# Shaping a Nanobody Against a BRCT Domain-Containing Protein

The surface covered by this nanobody was a broad stretch of strands and loops, mixing hydrophobic patches, arginines and exposed backbone. It belonged to a BRCT domain-containing protein from Pseudomonadaceae. All the structures and binding effects here came from computational prediction, with none measured at the bench.

The target: MQPLRFIYQDAKDEVREWVIPRWTENTRYIQGRSEHDSLPRTFRKDRVLEYLEGAEQLLFDLAEPAPEPAPRAQLDSRPQILFTGFKSADRARLESKATEHGFRVMKNPGKSLVVLCIGYNAGPTKVEAARESGAFVVTEEQLDHLLLTGEVQC

The starting nanobody: QVQLVESGGGLVQPGGSLRLSCAASGSISGYSESGWYRQAPGKQRELVAHIDDYGRTKYADSVKGRFTISRDNAKNTVYLQMNSLKPEDTAVYYCNEQRIYGGGRGDGDGILLSSWGQGTQVTVSS

Folding the sequences together gives this model.
Amino acid sequence: MQPLRFIYQDAKDEVREWVIPRWTENTRYIQGRSEHDSLPRTFRKDRVLEYLEGAEQLLFDLAEPAPEPAPRAQLDSRPQILFTGFKSADRARLESKATEHGFRVMKNPGKSLVVLCIGYNAGPTKVEAARESGAFVVTEEQLDHLLLTGEVQC
Amino acid sequence: QVQLVESGGGLVQPGGSLRLSCAASGSISGYSESGWYRQAPGKQRELVAHIDDYGRTKYADSVKGRFTISRDNAKNTVYLQMNSLKPEDTAVYYCNEQRIYGGGRGDGDGILLSSWGQGTQVTVSS
């Protein structure tokens, strides 16, 4: 995979060149991590001023504008994550990592849970409930991959 | 344990048809996009068909006119109708779902999550 290189104008009208060696995309967004960053970032395709290299690899290079996003009156739309079956030190470390990646760490499961990360002592009832609600059930190793790439293999 | 479950693959003679299904666990709410990808041995995974939240579709040139992607929101299921199958269509077919959430880093204010099913084998052979 060749790096994607582009000139991007952000919401503050600041213009920068970006080099993204690996990315996930849909019709409107590119999500990836520059080699100089520890965390991935999401880019709107409609804010790219010019593709310099690698654009032929994009699956969706002609995206129509998205509808206007919902007003900011929506409270917290971060993906919800819950950790179960971990010792307290491991749980604290993982919760901090998830927070750094923009996830909302929950104390209890709910209907809107997106990810359940299970450890050694995860109970089967909680795991099944998460699956029934549509949450991804992942191990710590699978979570690391998801946080870095945005991809989950079921 | 998986959120996306593919079904409908199998062995079929050239010229035959198959319908692949991708069922999502739970309810699909918010903005999502779905797609079918395939990977033949020794080759890279390639896009076959994609459908966005508004129902707009895209197809690989090699399947255009033969394959149709569709979505049934009541069943939380995405389908790939595969007609006029050829030996070149032999591959493992993967369902993909992409959701965007709030939060994240950057001015897009989002986190893109892309999930993949485990795949279903399609073999076209006489």

Numbering runs sequentially along each chain, and residues are the nanobody's unless assigned to the target. Each round began from the best design so far, the parent.

## CDR3 and its supporting contacts

When Leu113 to Ile was introduced in CDR3, predicted binding improved. Leucine had rested against target Phe103, Leu146 and Gly150, and isoleucine kept the first two. Its earlier branching may have fitted this hydrophobic patch better, and it was carried forward.

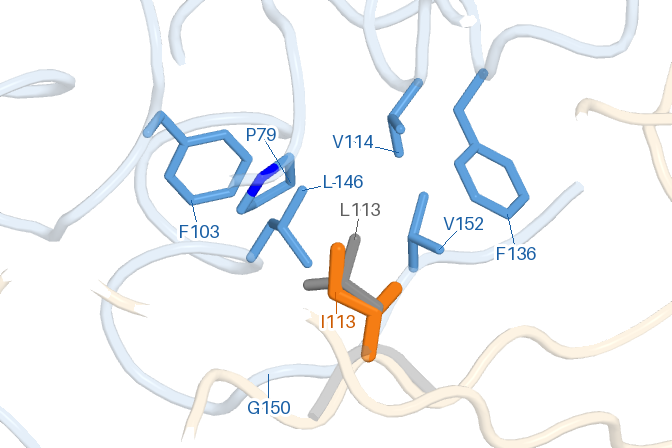
Leu113 to Ile near target Phe103 and Leu146, with the old side chain gray, the new one orange and target residues blue. These views use one predicted model apiece and draw its polar contacts as dashes; the discussion ignores those that don't recur across predictions.

As a result of Gly102 to Val, also in CDR3, predicted affinity decreased, so the parent stayed. Valine still hydrogen-bonded to target Ser77, but no longer backbone to backbone. A branched residue may have restricted a bend that glycine allowed.

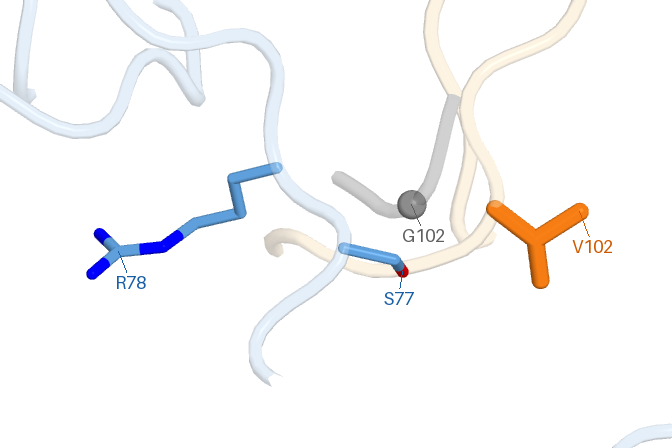
Gly102 to Val near target Ser77 and Arg78.

Asp52 to Thr in CDR2, together with Ser114 to Thr in CDR3, was predicted to benefit binding, and both were kept. Position 52 still only grazed target Thr27, and position 114 retained its backbone bonds to target Gly150 and Val152. Elsewhere, Asp109 gained a salt bridge to target Arg41, while Asp107 lost one to target Arg47. Neither change could be credited alone.

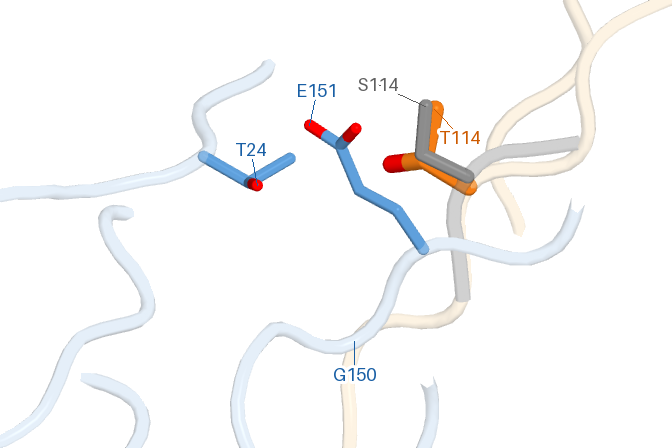
Ser114 to Thr near target Thr24, Gly150 and Glu151.

The modelled effect of Gly102 to Asp was a large loss of binding, and it was dropped. Like valine, aspartate gave up the bond to the backbone of target Ser77. Two such different replacements suggested a preference for glycine's small size or flexibility.

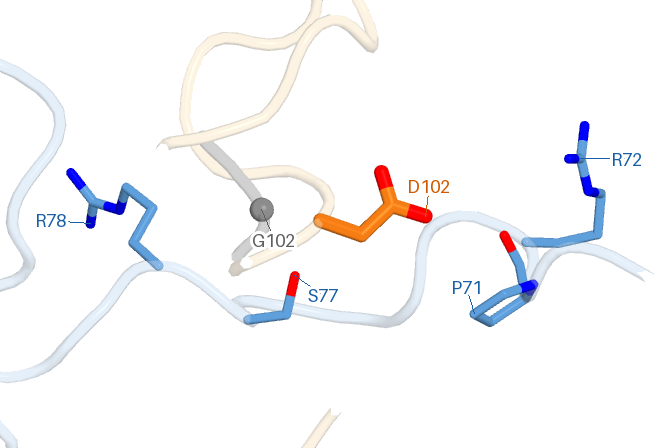
Gly102 to Asp near target Arg72, Ser77 and Arg78.

When Gly103 to Ser was introduced next door, predicted binding was essentially unchanged, and the parent stood. Either residue only brushed target Arg78 and Gly102, apparently leaving a hydroxyl little to do.

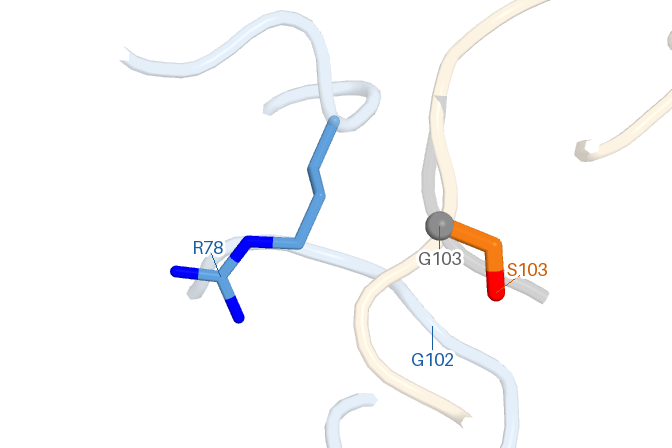
Gly103 to Ser near the target's Arg78 and Gly102.

With Gln98 to Tyr and Asp109 to Gln, both in CDR3, computed affinity fell sharply, and neither was kept. Tyrosine lay against target Glu25 and Asn26 without glutamine's hydrogen bond to the former's backbone. Position 109 lost its salt bridges to target Arg41 and Arg47. This round could not separate the two effects.

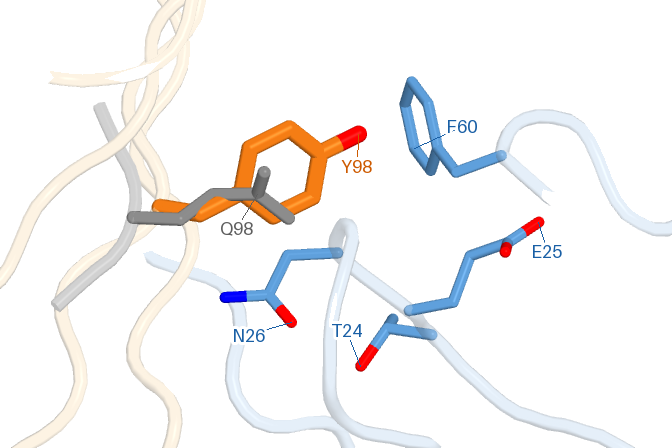
Gln98 to Tyr near target Glu25 and Asn26.

Ser115 to Asn, at the end of CDR3, was predicted to be neutral and was not adopted. Asparagine stayed on target Phe136 and also reached target Val152, but Trp116 lost a backbone bond to target Cys154, perhaps cancelling any gain.

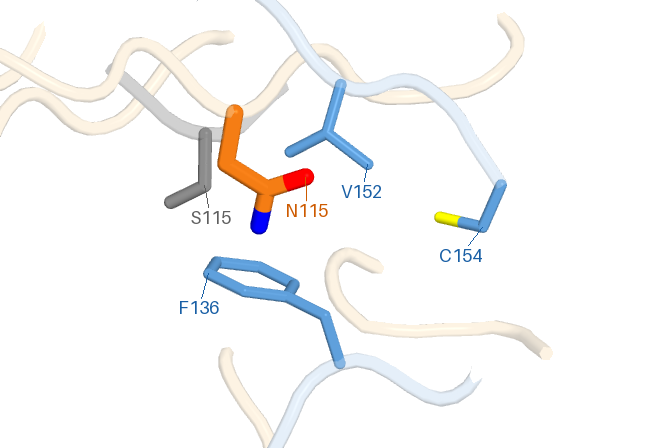
Ser115 to Asn near target Phe136, Val152 and Cys154.

## The patch at target Pro79 and Val114

The predicted effect of Tyr101 to Met in CDR3 was much weaker binding, so tyrosine stayed. Both side chains touched target Pro79 and Val114, so the local contacts did not explain it. Asp109 lost its salt bridges, hinting that the flexible replacement let the loop settle differently.

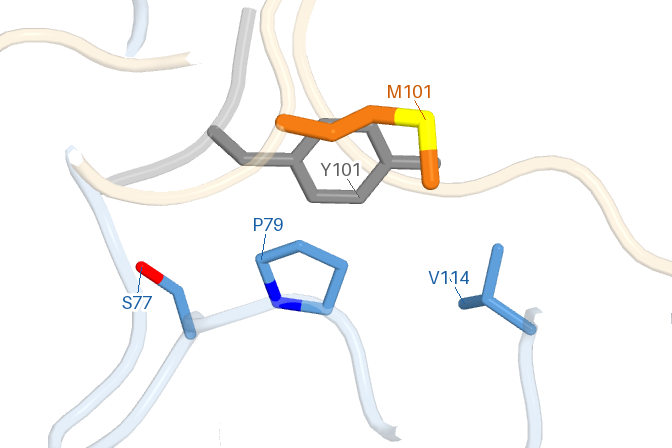
Tyr101 to Met near target Pro79 and Val114.

When Glu33 to Asn in CDR1 was introduced with Tyr101 to Trp, predicted binding was greatly weakened, and the pair was discarded. Glutamate had hydrogen-bonded to both backbone and side chain of target Thr27. Asparagine might have fallen short, or tryptophan crowded its patch, but the complex was too uncertain to read new contacts from.

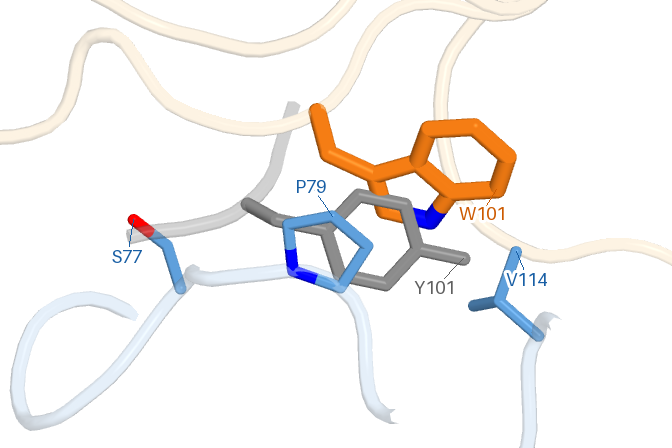
Tyr101 to Trp near target Ser77, Pro79 and Val114.

As a result of Tyr101 to Lys and Ser115 to Arg, expected affinity dropped steeply, leaving the parent in place. Lysine kept target Val114 but lost target Pro79, while arginine remained on target Phe136. Either positive charge may have suited these nonpolar partners poorly.

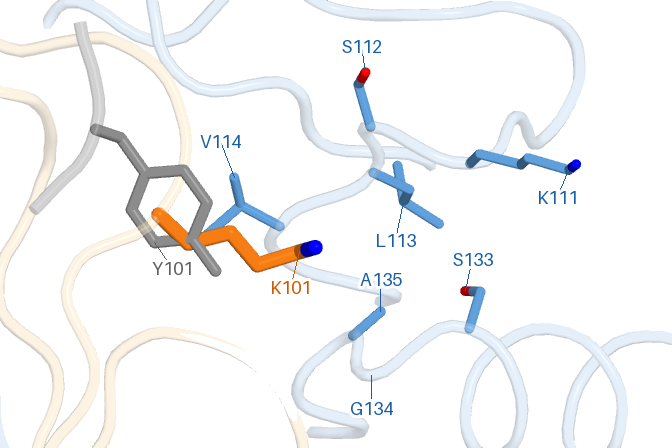
Tyr101 to Lys near target Lys111 and Val114.

## CDR3 along the target's strands

Asp109 to Ser was predicted to benefit binding and entered the parent. Aspartate's salt bridges to target Arg41 and Arg47 gave way to a glancing contact with target Thr42. Meanwhile, the Gly104 backbone gained a bond to target Arg44, and Gly102 lost its backbone pairing with target Ser77. The small, neutral residue may have let the loop seat better, and evidently neither the bridges nor that pairing was indispensable.

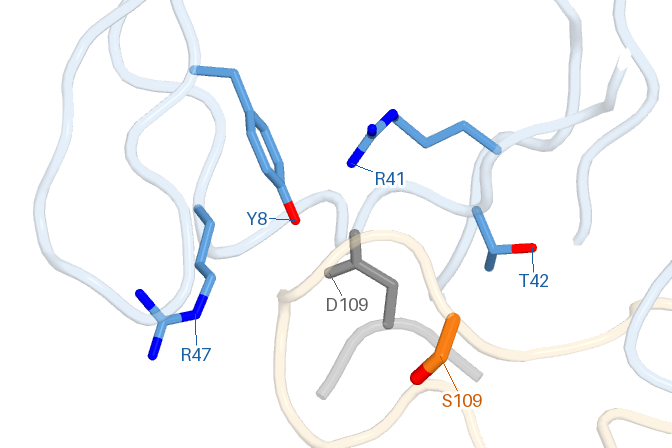
Asp109 to Ser near target Arg41, Thr42 and Arg47.

The computed effect of Ile100 to Phe with Ile111 to Tyr was a large reduction in binding, and both isoleucines stayed. Position 100 still met target Tyr29. Tyr111 kept target Phe103 and bonded to the backbone of target Leu146, but lost the target's Pro79 and Gly102. Either ring may have been too bulky.

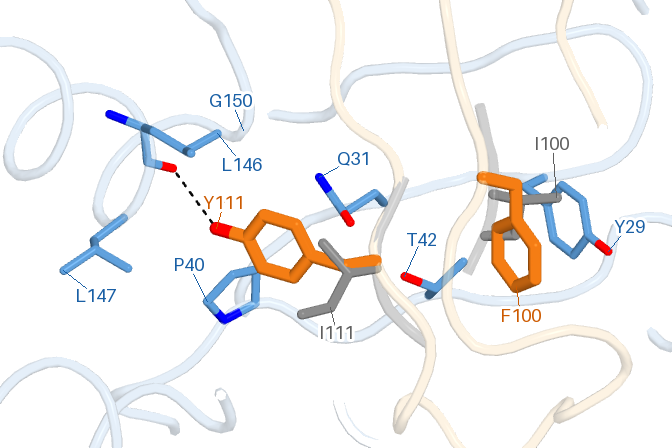
Ile100 to Phe and Ile111 to Tyr near target Tyr29 and Leu146.

When Leu112 to Tyr was introduced, modelled binding became far weaker, so leucine remained. Tyrosine made hydrogen bonds to the backbone of target Glu25 and Asn26, but its own backbone lost the bond to target Gln31. Accommodating the ring may have displaced the main chain.

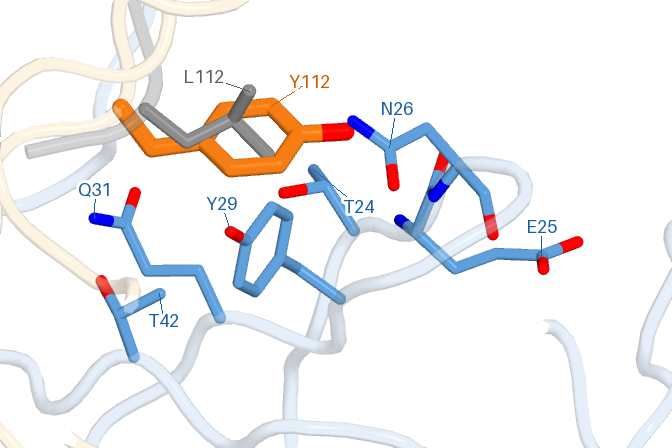
Leu112 to Tyr near target Glu25, Asn26 and Gln31.

## The hydrophobic face and the target's C-terminal strand

Following Tyr101 to Gly, predicted affinity decreased, and the parent was retained. Glycine scarcely reached target Pro79 and Val114, where the ring had rested. Yet methionine had kept those contacts and fared worse, suggesting that simply filling the space was not enough.

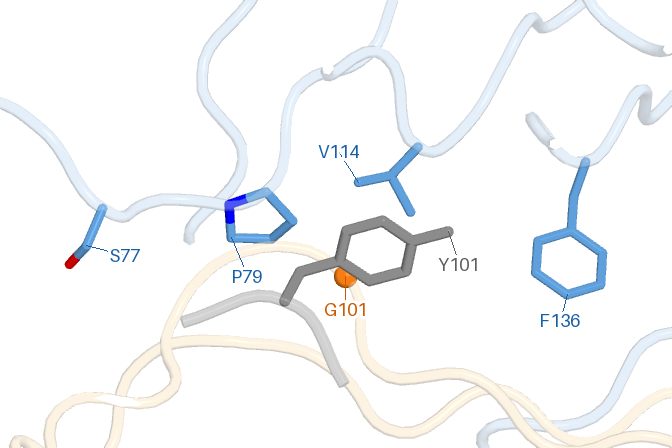
Tyr101 to Gly near target Pro79 and Val114.

Ile111 to Ser was predicted to be detrimental and was set aside. Packing against the target's Pro79, Gly102 and Phe103 was replaced by a faint touch on target Thr42, and the nanobody shifted. Isoleucine had probably served as a hydrophobic anchor.

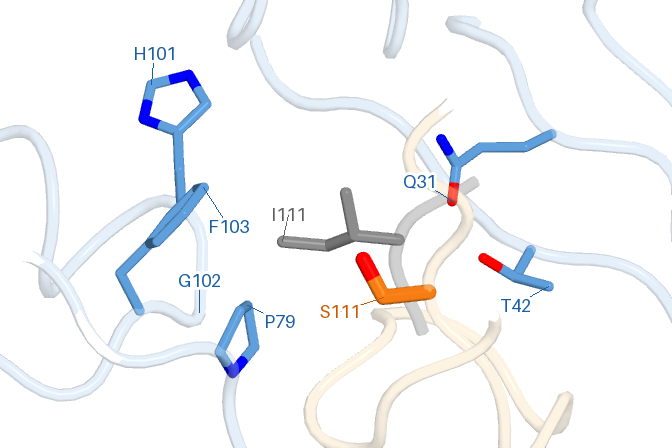
Ile111 to Ser near target Thr42, Pro79 and Phe103.

The joint effect of Leu112 to Phe and Ile113 to Phe was far poorer predicted binding, and neither was adopted. Phe112 newly reached target Tyr29 and Thr42, while position 113 traded target Phe136 for target Phe103. The nanobody moved, and Gly104, Gly106 and Gly108 lost backbone bonds to the target, possibly because the added bulk pushed the loop away.

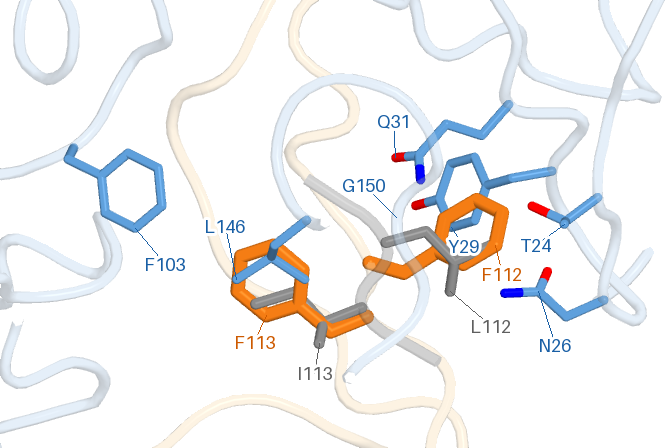
Leu112 to Phe and Ile113 to Phe near target Tyr29, Gln31, Phe103 and Leu146.

When Tyr54 to Val in CDR2 was introduced with Thr114 to Pro, predicted binding weakened greatly, and the parent stood. Valine lost tyrosine's contacts with target Arg28 and Ala66. Proline touched target Thr149 and Gly150 but lost the backbone bonds to target Gly150 and Val152. Its lack of an amide hydrogen offered a plausible cause, though neither change was tested alone.

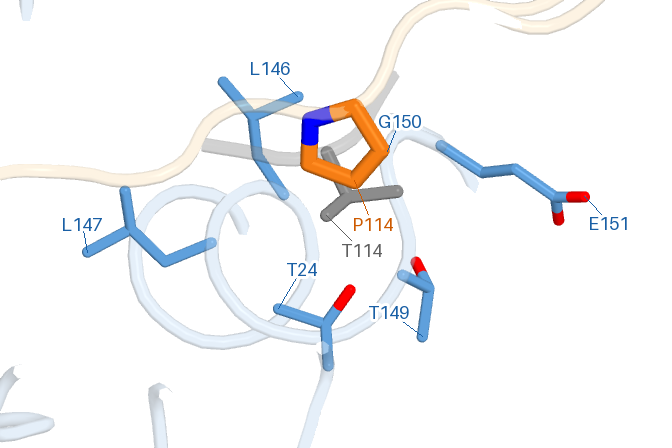
Thr114 to Pro near target Thr149, Gly150 and Glu151.

## The whole interface

The best design carried Asp52 to Thr, Asp109 to Ser, Leu113 to Ile and Ser114 to Thr. It was predicted to bind far better than the start, with a confidently modelled interface.

Its sequence: QVQLVESGGGLVQPGGSLRLSCAASGSISGYSESGWYRQAPGKQRELVAHITDYGRTKYADSVKGRFTISRDNAKNTVYLQMNSLKPEDTAVYYCNEQRIYGGGRGDGSGILITSWGQGTQVTVSS

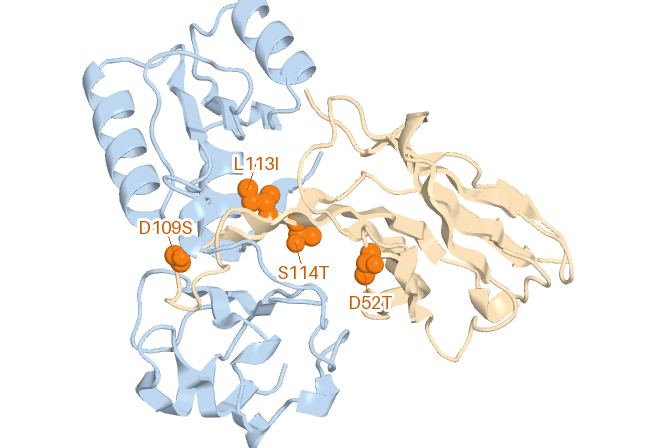
The final complex, with the target pale blue, the nanobody pale orange and the changed side chains as orange spheres.

What did this target want? The predictions favored an aliphatic run in CDR3: Ile111 on target Pro79 and Phe103, Leu112 beside target Gln31, and Ile113 on target Phe136 and Leu146. They also favored tyrosine at 101, glycine at 102 and a small, neutral serine at 109. Around these, Glu33 hydrogen-bonded to target Thr27, and the backbones of Thr114 and Trp116 paired with the target's C-terminal strand.

The predictions argued against shrinking Ile111 to serine or putting tyrosine at 112. Less certainly, because the changes came in pairs, they disfavored other rings across 111 to 113, positive charges at 101 and 115, and proline at 114. Overall, they favored side chains that fitted the existing shape and left the backbone free to pair with the target.